The target is a bacterial DUF5615 domain-containing protein. The site of interest combines strand, helix and loop segments, and the binder is a 125-residue nanobody whose three variable loops, CDR1 to CDR3, sit on a conserved framework.

Target sequence: MKLLLDENLSDRIVSRIIDLYPDSKHVKTLGLINTDDTVIWNYAKTHGFIIVSKDSDFHQRSLLYGHPPKFIYLRVGNCPTSLIIQTLRDNRDTITQFEGRHTESLLILTSGKAAAQG

Starting nanobody sequence: QVQLVETGGGLVQPGGSLRLSCTASGFTSNDYGSNWVRQAPGKGLEWLSGISANGGNTYYADSVKGRFTISRDNAKNTLYLQMNSLQPDDTAVYFCAKSVEVRSGGVITLGTAIWGQGTQVTVSS

Modelled complex:
Amino acid sequence: MKLLLDENLSDRIVSRIIDLYPDSKHVKTLGLINTDDTVIWNYAKTHGFIIVSKDSDFHQRSLLYGHPPKFIYLRVGNCPTSLIIQTLRDNRDTITQFEGRHTESLLILTSGKAAAQG
Amino acid sequence: QVQLVETGGGLVQPGGSLRLSCTASGFTSNDYGSNWVRQAPGKGLEWLSGISANGGNTYYADSVKGRFTISRDNAKNTLYLQMNSLQPDDTAVYFCAKSVEVRSGGVITLGTAIWGQGTQVTVSS
Repeated sequence: MKLLLDENLSDRIVSRIIDLYPDSKHVKTLGLINTDDTVIWNYAKTHGFIIVSKDSDFHQRSLLYGHPPKFIYLRVGNCPTSLIIQTLRDNRDTITQFEGRHTESLLILTSGKAAAQG
Repeated sequence: QVQLVETGGGLVQPGGSLRLSCTASGFTSNDYGSNWVRQAPGKGLEWLSGISANGGNTYYADSVKGRFTISRDNAKNTLYLQMNSLQPDDTAVYFCAKSVEVRSGGVITLGTAIWGQGTQVTVSS
């Protein structure tokens, strides 16, 4: 499974997760910095990416349109990039199960705390 | 086989109010996050408001914040949207949409949304 990291996440994350999520990319690497979220959404849909972002616009799009693409909503607040890397690494099995389930479009991750708001 | 039916639409003058209802039928549970969405003529879908499955959180698009209020009555399987200070650009078909929420240990997953057929709201003098 491959992740597409949005511009609100560090592009350095990709190299720290590529062992678990091969072929993952950051929007900067694809030349999609400062691009309308509709374009990013459609790119992920067409190319089989799961979007990873802290952006509420992708959350709203996932609610409206379902998948594809699937969306991983990071509800982690202002935190260091190392915590985001660790969150994606620690939840590898959960994310794999999420990818495999046709009935699930949106996964909300917190830092292992109780369920966050949608 | 959950079905959603919206009611309460109609014709109203600018500055007026309407209350929309969305009644779920079939066996349902408190496991659904619920949303109101509209589609103006010739435009795409616009999300307006949401309420979490447990009712603890409400959310609003900036375009309706302060004018619209979402609420629910789980005993009646009914979702409401109170719409005040309506203007002509609020003219649209209004839909409710519901998604199953599954919660486990700091992880929430949302299922594919179930949609109602919509109710027409027309704001015109």

Every structure and binding outcome here comes from computation rather than experiment. Residues are numbered sequentially along each chain, not by an antibody scheme. Each round is compared with the working design, the best variant so far. At first this is the starting nanobody, which cannot be placed on the target with confidence.

Round 1 pairs L110Q with T112S in CDR3. Predicted outcome: essentially no change in affinity. Glutamine puts a polar amide in place of a hydrophobic leucine, and serine keeps threonine's hydroxyl while dropping its methyl group. Neither design has a reliable pose, so the tie says little about what these positions need. The working design stays as it is.

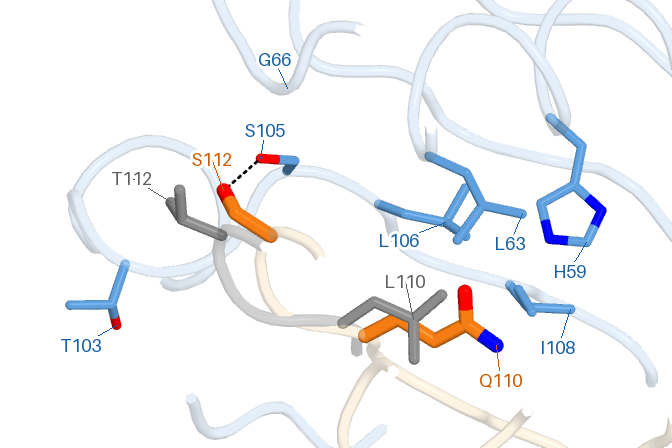
L110Q and T112S, with old side chains in gray, new ones in orange, and target residues including Thr103, Ser105 and Leu106 in blue. Throughout, dashed lines are the polar contacts of just the one model drawn; the text counts only contacts that most of the models share.

Looking at R103V in round 2, the computed binding verdict is unfavorable. A long, positively charged CDR3 side chain becomes short and hydrophobic. The binding mode is uncertain before and after, so the loss cannot be traced to a broken contact. Binder Arg103 stays.

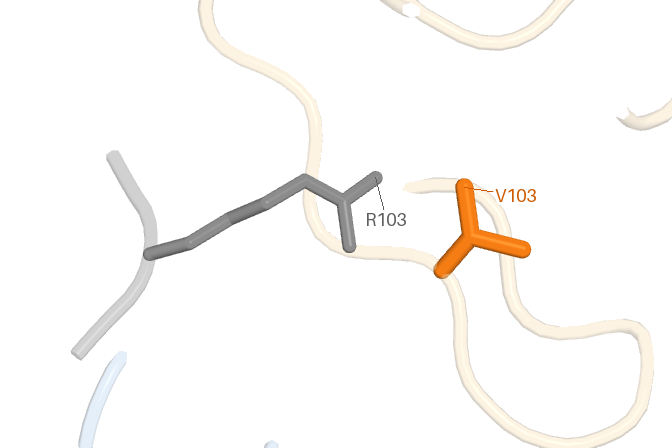
R103V, with the old binder laid onto the new pose and no target residue near enough to draw.

In the presence of Y59L, round 3's mutation, predicted binding appears diminished. Leucine removes an aromatic ring and a hydroxyl from CDR2, but without a dependable pose there is no telling whether either meets the target. Binder Tyr59 is kept.

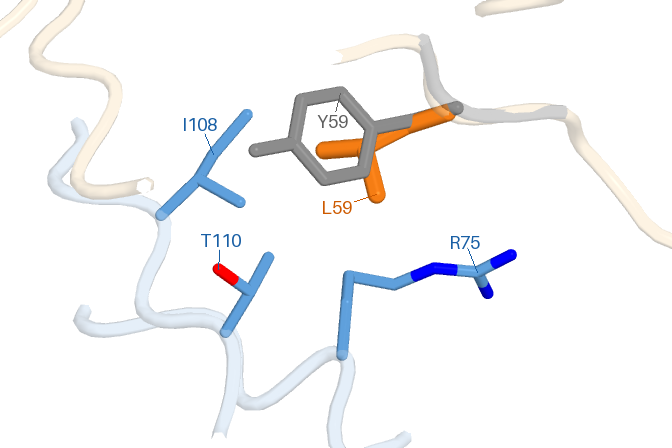
Y59L, with the old binder laid onto the new pose, near target Arg75, Ile108 and Thr110.

Round 4 tests T109H in CDR3. Predicted outcome: loss of affinity. Threonine is beta-branched, meaning that it forks next to the backbone, and this shape tends to favor an extended chain. Histidine lacks that fork, which might matter, although no trustworthy contacts are available to check the idea. The mutation is dropped.

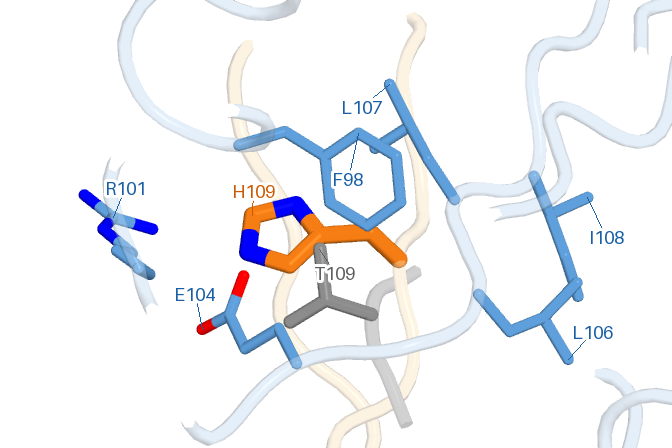
T109H, shown with target Phe98, Glu104, Leu106 and Leu107.

For I108M in round 5, the predicted verdict is unfavorable. Methionine keeps this CDR3 position hydrophobic but trades a branched side chain for a flexible one. The pose remains unresolved, leaving the cause open, and binder Ile108 stays.

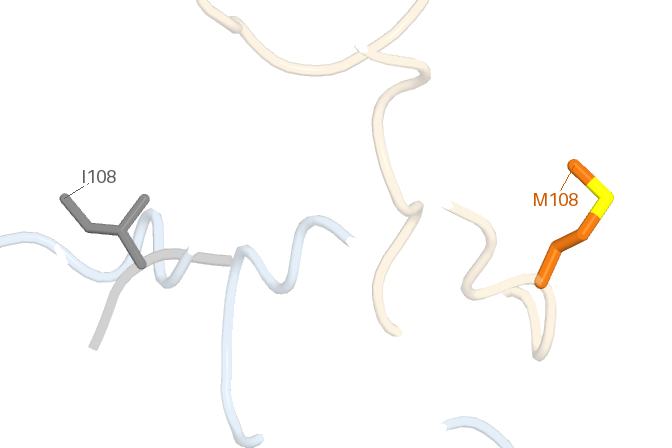
I108M, with the old binder superposed on the new pose and no target residue within drawing distance.

With T109I and T112I together in round 6, modelled binding appears diminished. Both CDR3 threonines lose their hydroxyls and become more hydrophobic. Because they change together and no firm pose emerges, neither can be blamed alone. The pair is set aside.

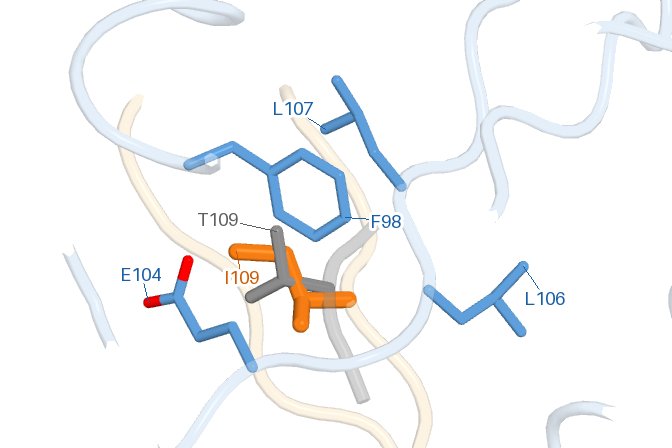
T109I, shown with target Phe98, Glu104, Leu106 and Leu107.

Round 7 introduces G106F. Predicted outcome: loss of affinity. A CDR3 position with no side chain acquires a large aromatic ring. Its bulk may be hard to accommodate, but the placement is too uncertain to show a clash. The working design is unchanged.

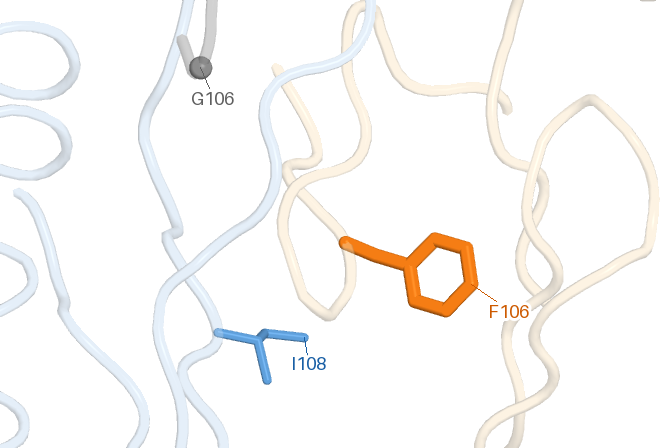
G106F, with the old binder laid onto the new pose, beside target Ile108.

Looking at G106V in round 8, the computed verdict is unfavorable. Valine is much smaller than phenylalanine, so a large ring is evidently not the only way to do worse here. Again there are no dependable contacts to consult, and the mutation is not kept.

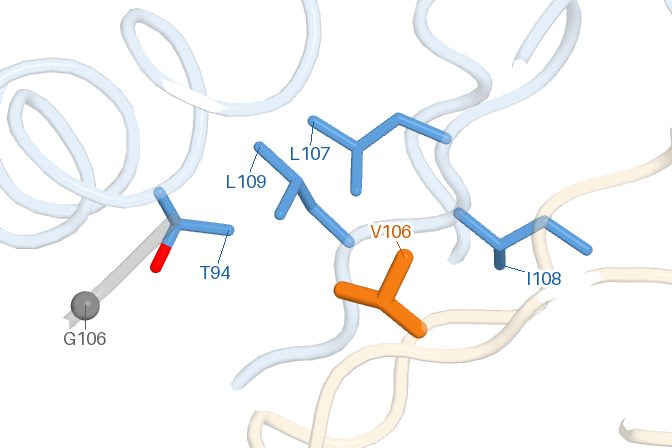
G106V, with the old binder superposed on the new pose, near target Thr94, Leu107, Ile108 and Leu109.

In the presence of G105L and G106M in round 9, predicted binding is probably diminished. Two adjacent CDR3 glycines give way to hydrophobic residues that allow the backbone less freedom. The complex is still poorly defined and offers no explanation, so the starting sequence remains the working design.

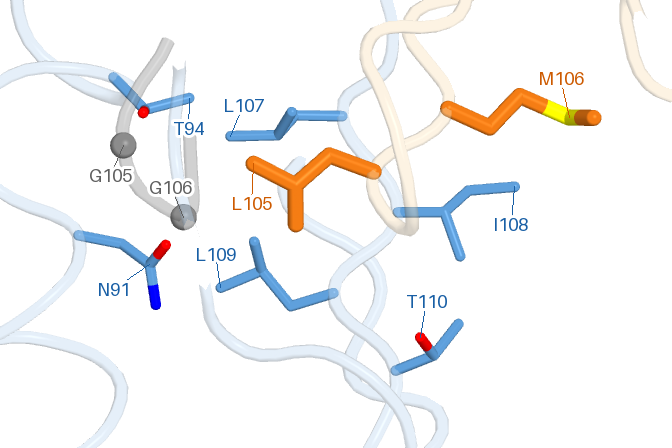
G105L and G106M, with the old binder laid onto the new pose, near target Asn91, Thr94 and Leu107 to Thr110.

Round 10 tests G33A in CDR1. Predicted outcome: a large gain of affinity. The nanobody now has a well-defined pose, yet its Ala33 makes no consistent contact with the target, so direct contact does not explain the gain. Alanine adds just a methyl group and narrows the backbone's range of shapes, which may help organize the binding loops. G33A enters the working design.

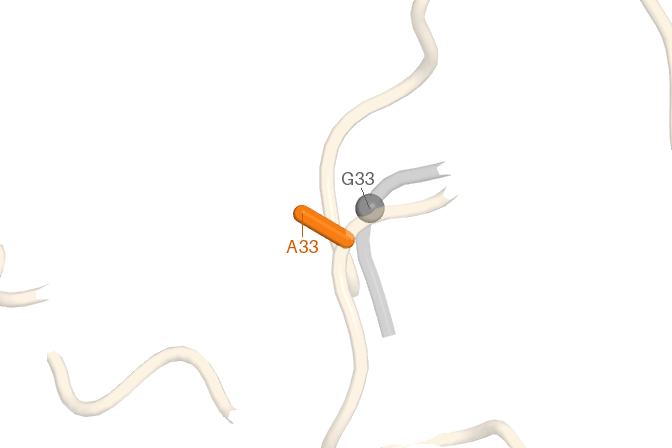
G33A, with no target residue close enough to be drawn.

For I108V in round 11, the predicted binding verdict is unfavorable. Binder Ile108 forms a backbone-to-backbone hydrogen bond with target Ile108, which happens to share its number, and also rests against that residue. Valine preserves both interactions but is one carbon smaller, so a plausible inference is that it fills the space less well. Isoleucine is retained.

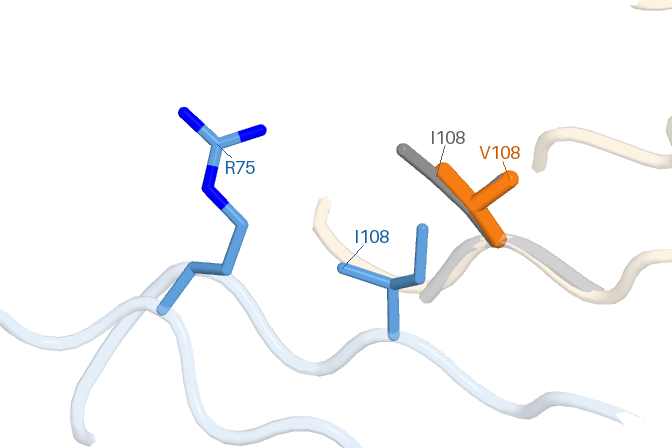
I108V, shown with target Arg75 and Ile108.

With G106N and T109I in round 12, modelled binding appears enhanced. Binder Asn106 keeps glycine's backbone hydrogen bonds to target Thr110 and adds packing against that residue. Binder Ile109 lies against target Glu104 and Leu107, as the threonine does before it. Elsewhere, framework Leu45 gains contact with target Tyr65, while binder Val107 loses contact with target Leu109.

A small polar amide may suit the neighboring threonine, and isoleucine keeps its beta branch while offering the leucine more hydrophobic surface. Either could account for the gain. T109I also appears in the losing pair of round 6, with a different partner and without Ala33, a reminder that one paired result cannot settle a mutation's worth. Both mutations are carried forward.

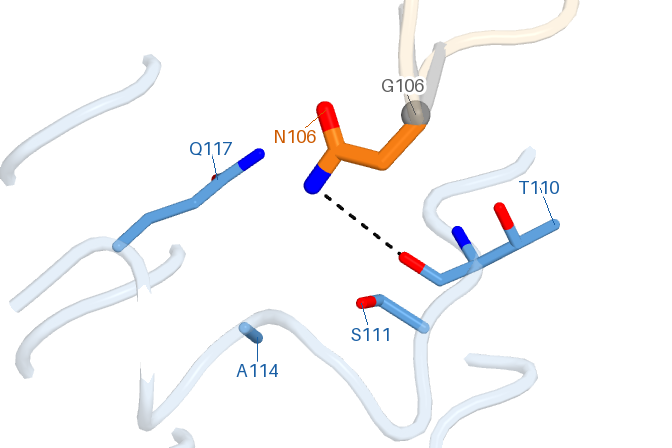
G106N, shown with target Thr110, Ser111, Ala114 and Gln117.

Round 13 combines V107Y and L110A in CDR3. Predicted outcome: a large loss of affinity. Binder Tyr107 keeps valine's contact with target Leu107 and also reaches Thr94. Binder Ala110 retains the backbone hydrogen bonds to target Ser105 and Leu106 and still touches Leu106, while framework Leu45 loses target Tyr65.

Similar contacts can hide a poorer fit. Alanine probably covers much less of the target leucine, and tyrosine may be too bulky for its position, but the two effects cannot be separated. Neither mutation is kept.

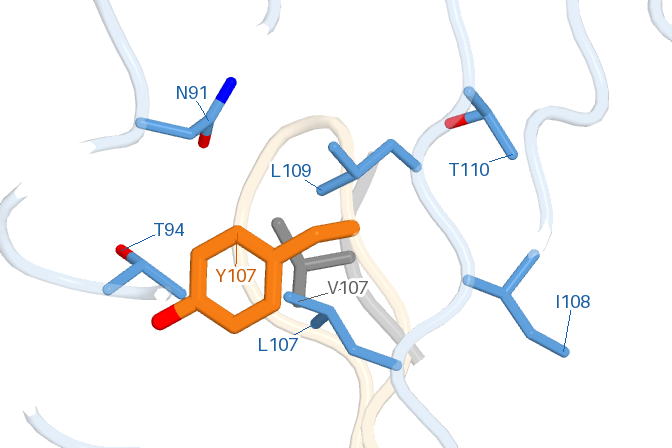
V107Y, shown with target Asn91, Thr94, Leu107 and Leu109.

Looking at N106F and T112H in round 14, the computed verdict is strongly unfavorable. In the working design, Asn106 engages target Thr110, while binder Thr112 makes a backbone hydrogen bond with target Thr103 and a further hydrogen bond to Ser105. The variant can no longer be placed reliably. Rings at both ends of this CDR3 stretch may keep it from lying along the target. That would agree with the G106F result, although the histidine could also be responsible. Both are discarded.

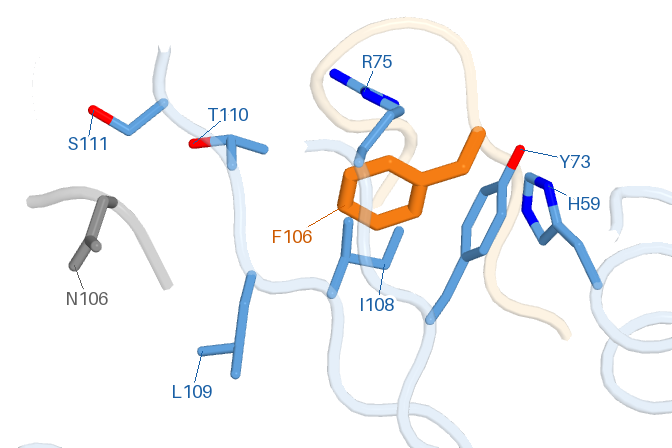
N106F, with the variant laid onto the earlier design's pose, near target Tyr73, Arg75, Ile108 and Thr110.

In the presence of L110W and G111H in round 15, predicted binding appears sharply diminished. Before the change, binder Leu110 pairs with the backbone of target Ser105 and Leu106, and binder Gly111 only grazes target Thr103, Glu104 and Ser105. Afterward, no convincing pose remains. A lightly contacting glycine need not mark spare room, since it may be what lets two chains approach, though tryptophan's bulk is an equally possible cause. The working design stands.

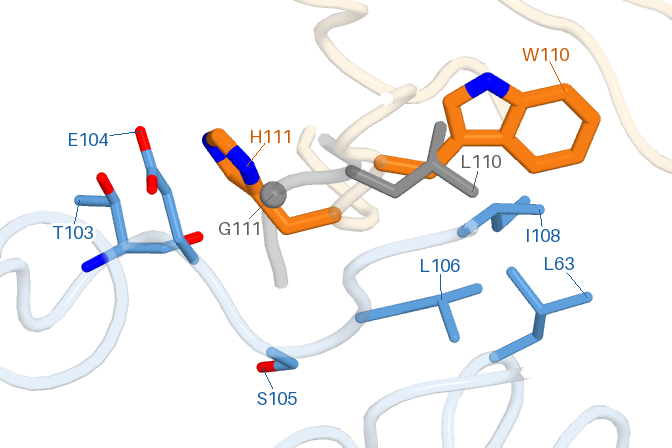
L110W and G111H, shown with target Leu63, Thr103 to Leu106 and Ile108.

Round 16 pairs N106Q with L110Y. Predicted outcome: about the same affinity. Both positions keep their backbone hydrogen bonds. The longer binder Gln106 leans on target Gly112 instead of Thr110, and binder Tyr110 touches target Ile108 as well as Leu106. Meanwhile, the packing between binder Ile108 and target Ile108 disappears. Gains and losses may cancel, and the pair is not adopted.

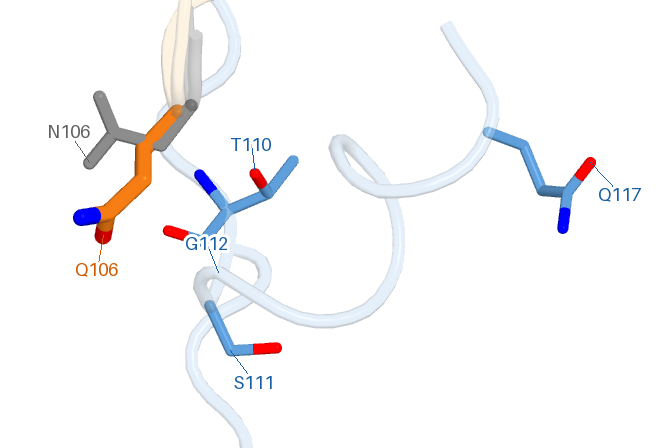
N106Q, shown with target Thr110, Ser111, Gly112 and Gln117.

For S99H in round 17, the predicted binding verdict is favorable. Binder Ser99, at the base of CDR3, has no persistent contact with the target, whereas histidine reaches Leu63 on a target helix. Its flat ring plausibly covers hydrophobic surface that serine is too short to meet. The gain comes even though binder Leu45 loses target Tyr65 and binder Thr112 loses its hydrogen bond to target Ser105. S99H is carried forward.

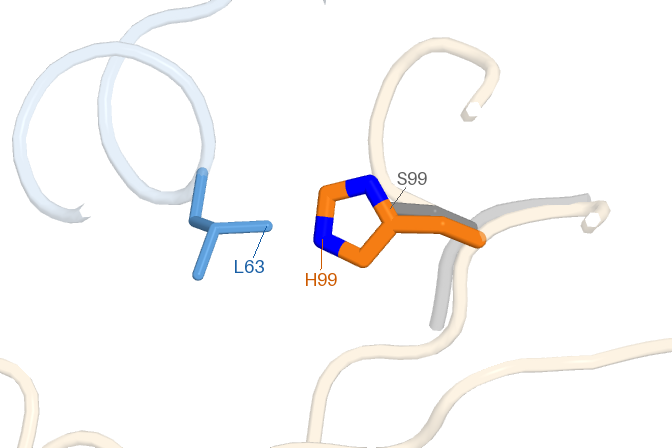
S99H, shown with target Leu63.

The best design overall carries G33A, S99H, G106N and T109I. It has a confidently modelled interface and is predicted to bind far better than the starting nanobody.

Final sequence: QVQLVETGGGLVQPGGSLRLSCTASGFTSNDYASNWVRQAPGKGLEWLSGISANGGNTYYADSVKGRFTISRDNAKNTLYLQMNSLQPDDTAVYFCAKHVEVRSGNVIILGTAIWGQGTQVTVSS

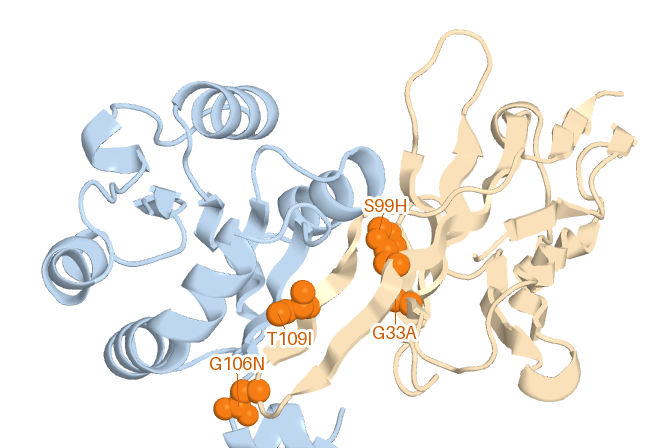
The whole final complex, with the target in pale blue, the binder in pale orange and the side chains that differ from the start as orange spheres.

Against this target, the predictions favor a CDR3 that runs alongside the target strand and pairs with its backbone. Binder Asn106 bonds to target Thr110, binder Ile108 to target Ile108, binder Leu110 to target Ser105 and Leu106, and binder Thr112 to target Thr103. Medium-sized hydrophobic side chains suit the middle of this stretch: valine at 107 and isoleucine at 109 against target Leu107, isoleucine rather than valine at 108, and leucine at 110 against target Leu106. At its ends, the favored design has a polar amide at 106, glycine at 111 and threonine at 112. Glutamine at 106 and tyrosine at 110 are tolerated together.

The predictions also favor covering the nearby helix, with binder His99 on target Leu63 and the hydrophobic framework residues Val37, Leu45, Trp47 and Trp115 around target Leu64, although those framework positions are never varied. Alanine is strongly preferred to glycine at binder position 33, apparently for an indirect reason. The changes to avoid are hydrophobic replacements at 106, trimming Ile108, and the pairs that greatly alter side-chain size along the strand: V107Y with L110A, N106F with T112H, and L110W with G111H.